The target is an SH3 domain-containing protein from Archaea.

Target sequence: MALVVSSYETQYPDPITMNVGDELKIVKSRDDEWPGWVFCESQSGKRGWVPENIIKTDGIGAVAQQSYEAREVTVMEGEIVRIEKVESGWAWVTNMTDATGWVPLKNLKIVE

Starting binder: GLSPAEEALAILRRAQARFERLGADAYSRARRRGLTLRPLSDETLRRRFARNHAILERIVARERQ

Nothing here has been tested at the bench: the structures and all changes in binding are computed predictions.

The first round tries R33->E, at a binder loop arginine that only grazes the target's E9. The swap is predicted to leave binding about the same. The glutamate finds no lasting partner, though the binder's R31 now rests against the target's E77. The arginine probably contributes too little in this design to be missed, and the starting binder remains the baseline.

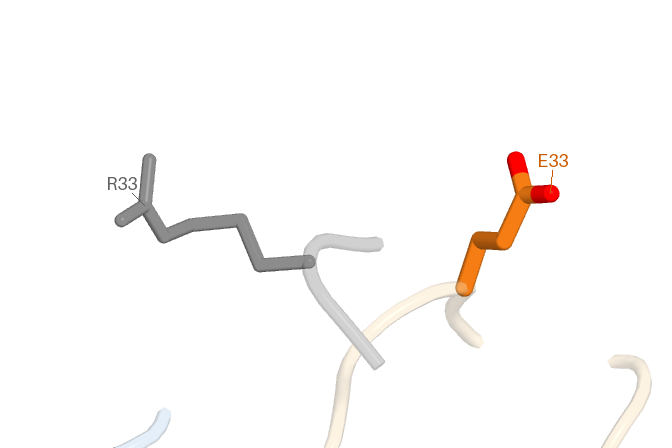
R33->E, with the old binder laid onto the new pose, the old side chain in gray and the new in orange; target residues, blue in these close-ups, are too distant to appear. Here and below, any dashes link polar atoms that lie close in one sampled model; the discussion ignores those that don't recur across predictions.

Next, R33->Y puts an aromatic ring in place of the same arginine at the fringe of the target's E9. Again, predicted binding hardly moves. The tyrosine does not settle on the target either, which suggests that the loop holds this position too far out to matter much.

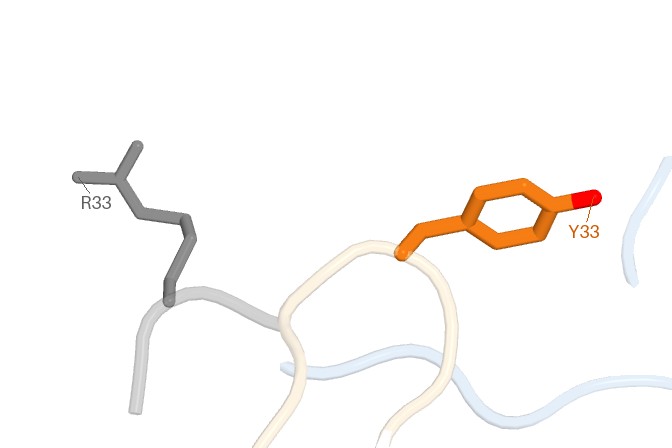
R33->Y, with the old binder laid onto the new pose and no target residue near enough to draw.

N52->Q lengthens an asparagine in the binder's third helix, one that hydrogen-bonds to the backbone of the target's G78 and leans on its I80. This is predicted to weaken binding, and the complex can no longer be modelled with confidence. Glutamine offers the same amide one carbon farther out. Since a backbone partner has little freedom to move, the extra reach likely spoils the hydrogen bond.

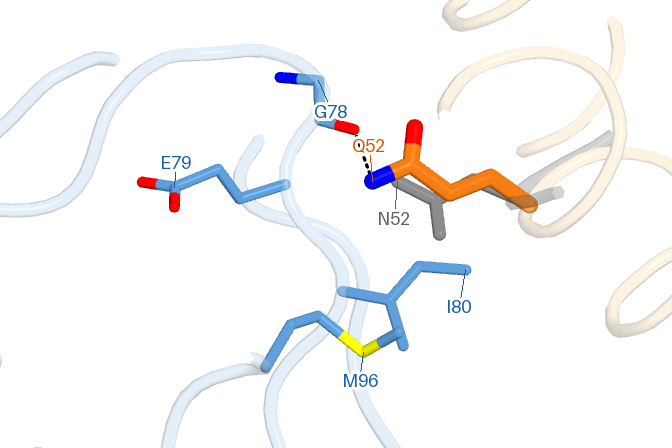
N52->Q beside the target's G78, E79, I80 and M96.

L37->N + L56->Q makes two binder leucines polar. L37, in a loop, brushes the target's T74 and M76, while L56, in the third helix, sits against its I80 and V111. The pair is predicted to impair binding, and no reliable arrangement of the two chains emerges. Putting an amide on the greasy patch under L56 is a plausible cause, but neither swap is tested alone.

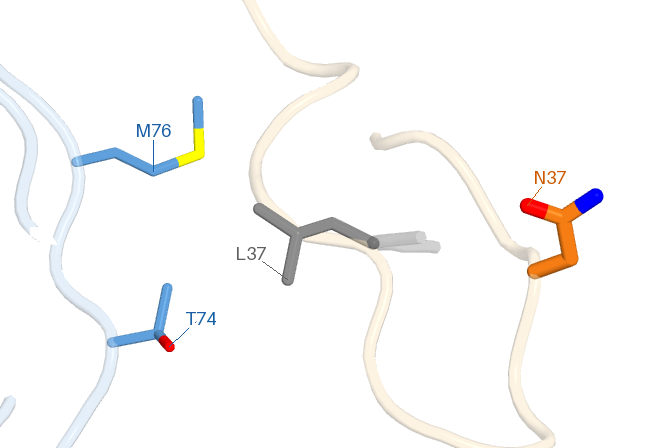
L37->N near the target's T74 and M76, with the variant laid onto the earlier pose.

In the binder's first helix, L12->I reshapes a side chain that touches the target's L3 and G78. No real change in binding is predicted. Isoleucine keeps L3 but lets go of G78, and the binder's I11 slips off the target's V5. Retaining a hydrophobic group on L3 may be enough, but the baseline keeps its leucine.

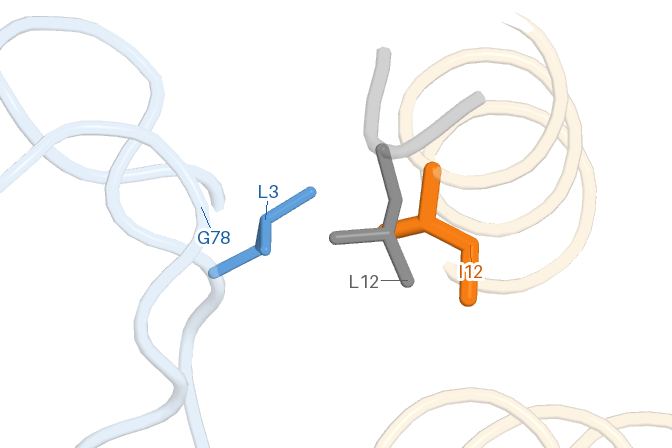
L12->I with the target's L3 and G78.

Y27->F removes the hydroxyl from a tyrosine in the binder's second helix, a residue that hydrogen-bonds to the backbone of the target's E77. The swap is predicted to strengthen binding, and F27 enters the baseline. The ring now lies against the target's M76, and the binder's I55 picks up the target's M1. Methionine is a good partner for an aromatic ring, and that fit may be worth more than a hydrogen bond made at the cost of stripping water from a hydroxyl.

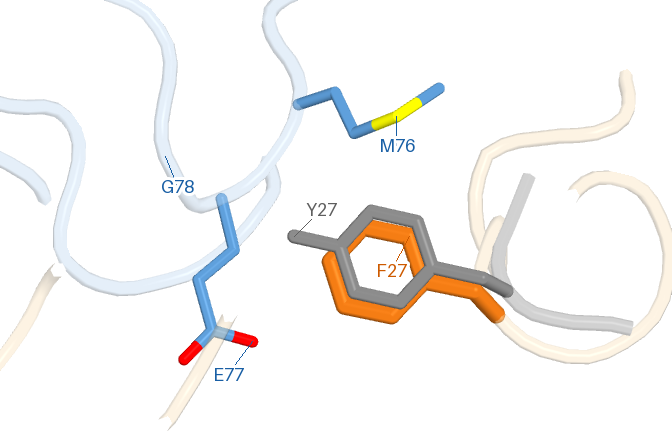
Y27->F alongside the target's M76, E77 and G78.

Then comes A15->I + G34->R. The alanine, in the binder's first helix, touches the target's E77, and the loop glycine has no regular partner. Together they are predicted to improve binding, so both are carried forward. I15 spans the target's E77 and G78, and R34 lies against its E9. The binder's F27 also reaches E77, while I55 loses M1. Isoleucine may fill space that alanine leaves open, and arginine suits an acidic neighbor, but this round cannot divide the credit.

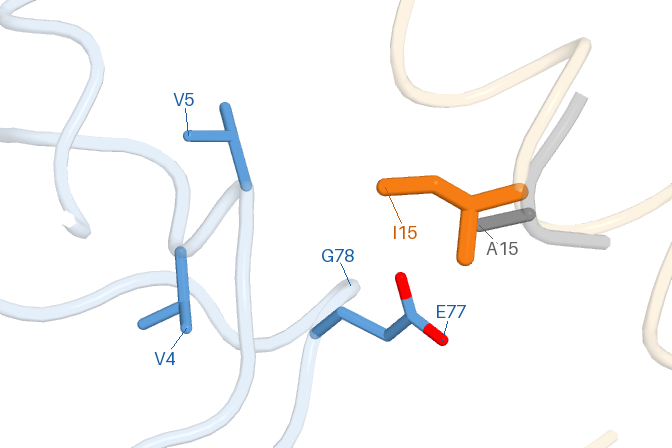
A15->I among the target's V4, V5, E77 and G78.

I15->G strips away the side chain that now covers the target's E77 and G78. This is predicted to weaken binding sharply. Glycine scarcely reaches E77, and contacts gained elsewhere, from the binder's L40 to the target's M76 and from I55 to M1, do not make up for it. The swap probably leaves a hollow, and glycine's flexibility may also loosen the helix. I15 stays.

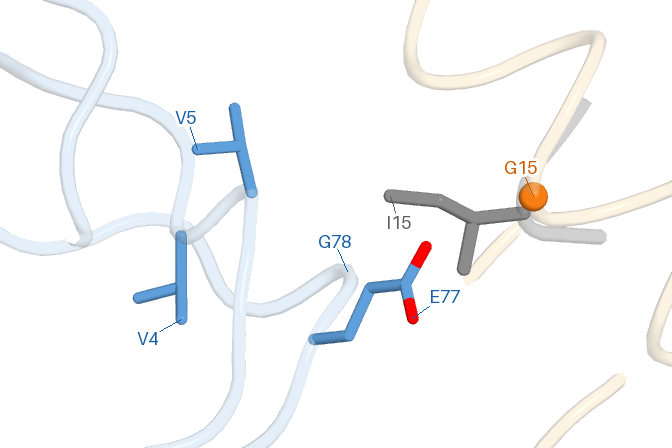
I15->G with the target's V4, V5, E77 and G78.

R31->Q changes a binder loop residue that has no consistent hold on the target in the current baseline. Binding is predicted to stay roughly level. The glutamine does touch the target's S7 and M76 and hydrogen-bonds to its E77, but the binder's F27 loses E77. The gains and the loss may cancel, and the swap is not kept.

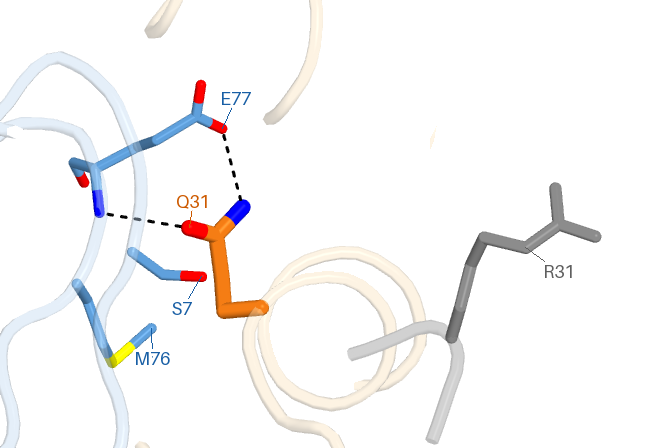
R31->Q near the target's S7, M76 and E77, with the old binder laid onto the new pose.

Near the end of the binder's third helix, R62->V replaces an arginine that forms a salt bridge with the target's E112. The prediction is for essentially unchanged binding, although valine makes no lasting contact. A charge pair at the tips of both chains is probably well exposed to water and so worth little. The baseline retains R62.

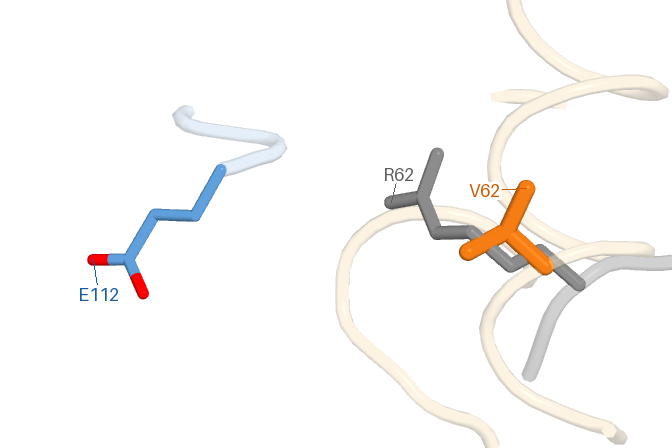
R62->V and the target's E112.

L40->V shortens a binder loop leucine that just skims the target's M76. This makes little difference to predicted binding and is not adopted. Valine falls short of the target, but so faint a contact was presumably contributing little.

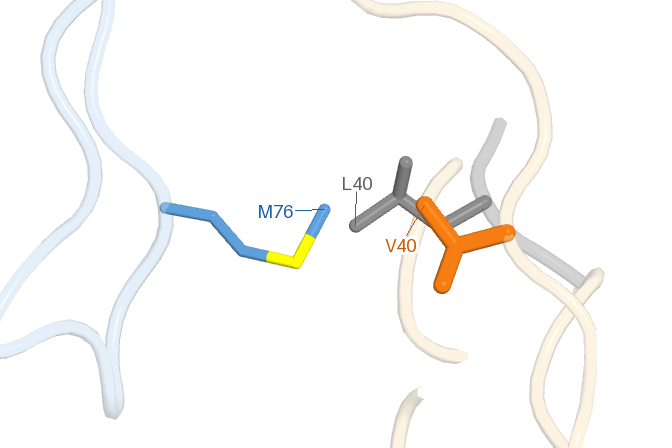
L40->V near the target's M76.

E7->R + R34->I alters two charged binder residues. E7, in the first helix, lies along the target's K109 and forms a salt bridge with it, while R34 rests on the target's E9. The combination is predicted to impair binding and is dropped. R7 still touches K109, but now brings positive charge up to positive charge, and I34 only grazes E9. Repulsion is a likely contributor, though either swap could play a part.

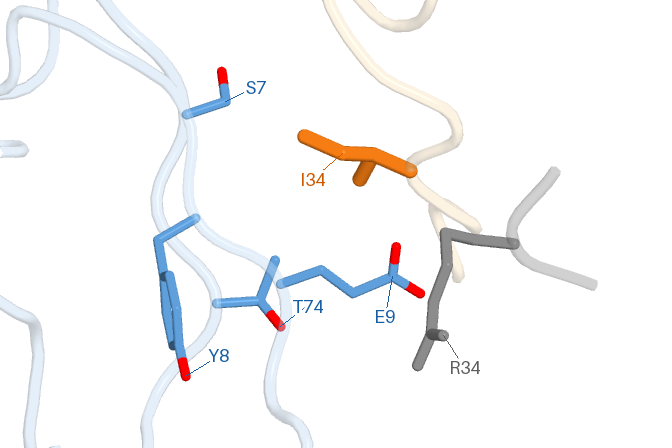
R34->I with the target's S7, Y8, E9 and T74, the old binder laid onto the new pose.

R34->L, on its own, takes the same arginine off the target's E9. Predicted binding holds about steady, with leucine making only glancing contact with E9. Position 34 thus seems not to need a positive charge. That points toward E7->R as the trouble in the previous round, and hints that I15 drove the earlier paired gain, though neither is proven. R34 remains in the baseline.

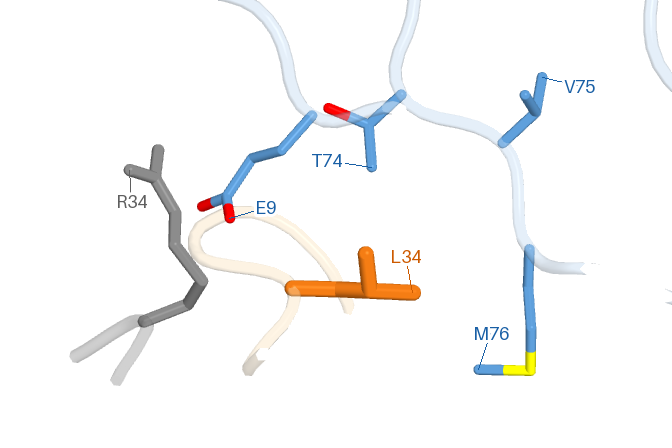
R34->L with the target's E9, T74, V75 and M76, the old binder laid onto the new pose.

R32->G removes a binder loop side chain that makes no sustained contact with the target. The swap is predicted to strengthen binding and joins the baseline. Glycine does not engage the target either, but its neighbors do: the binder's R33 forms a salt bridge with the target's E9, and L35 gains the target's T74 and M76. Glycine allows backbone angles that are awkward for other residues, so it may let the loop settle closer.

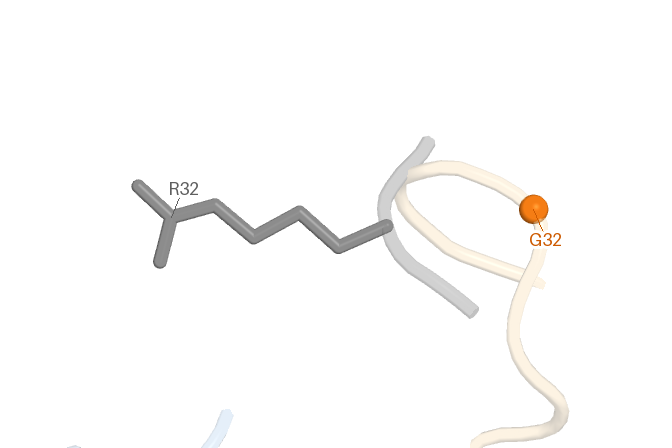
R32->G, with the old binder laid onto the new pose and no target residue within drawing range.

L45->T puts a smaller, polar residue in the binder's third helix, where leucine lightly touches the target's M76. Here the change is predicted to weaken binding, so L45 stays. Threonine is out of reach of the target, and the binder's loops rearrange. L35 trades the target's T74 for S7, L40 loses M76, and R31 gains a salt bridge to E77. The leucine may be bracing the hydrophobic side chains around M76, a role its own faint contact would not reveal.

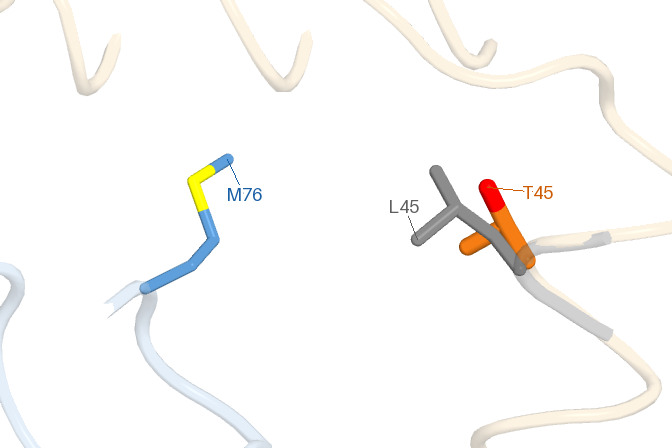
L45->T beside the target's M76.

A8->Q enlarges an alanine in the binder's first helix that sits against the target's L3. The swap is predicted to impair binding severely, and the binder's placement becomes uncertain. With no dependable structure to inspect, the best guess is that a long polar side chain cannot fit where a methyl group meets leucine.

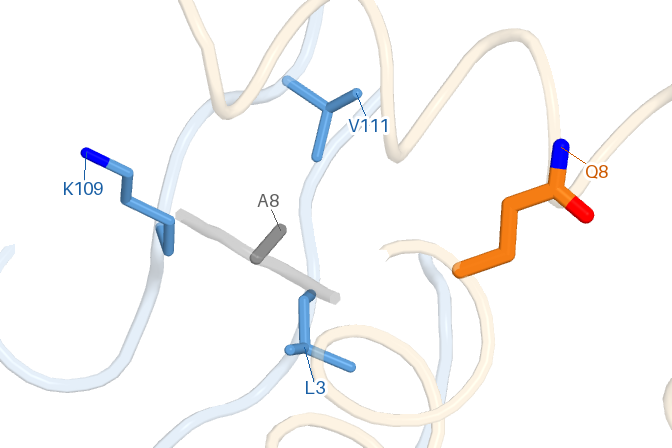
A8->Q near the target's L3, K109 and V111, with the variant laid onto the earlier pose.

The best design carries A15->I + Y27->F + R32->G + G34->R. It has a confidently modelled interface and is predicted to bind far better than the starting binder.

Final binder: GLSPAEEALAILRRIQARFERLGADAFSRARGRRLTLRPLSDETLRRRFARNHAILERIVARERQ

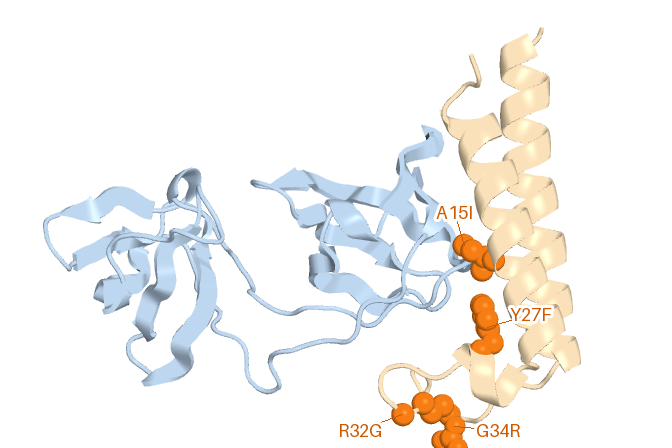
The final complex, with the target in pale blue, the binder in pale orange and the side chains that differ from the start as orange spheres.

The predictions favor a binder that covers this target's hydrophobic patches closely. On the binder's first helix, that means a small A8 and a leucine or isoleucine at 12 against the target's L3, with a substantial nonpolar residue at 15 over E77 and G78. Around the target's M76, they favor phenylalanine over tyrosine at binder position 27, leucine at 45, and a glycine at 32 that seems to help L35 into place. On the third helix, they support keeping N52 for its hydrogen bond to the target's G78 backbone and, less certainly, L56 on the target's I80 and V111.

Charge appears to matter unevenly. The binder's E7 looks worth keeping opposite the target's K109, whereas the arginines at binder positions 31, 34 and 62 can each be replaced at little predicted cost. The changes the predictions disfavor are glutamine at 8 or 52, glycine at 15, threonine at 45 and, on evidence from paired swaps only, a positive charge at 7 or polar replacements for the leucines at 37 and 56.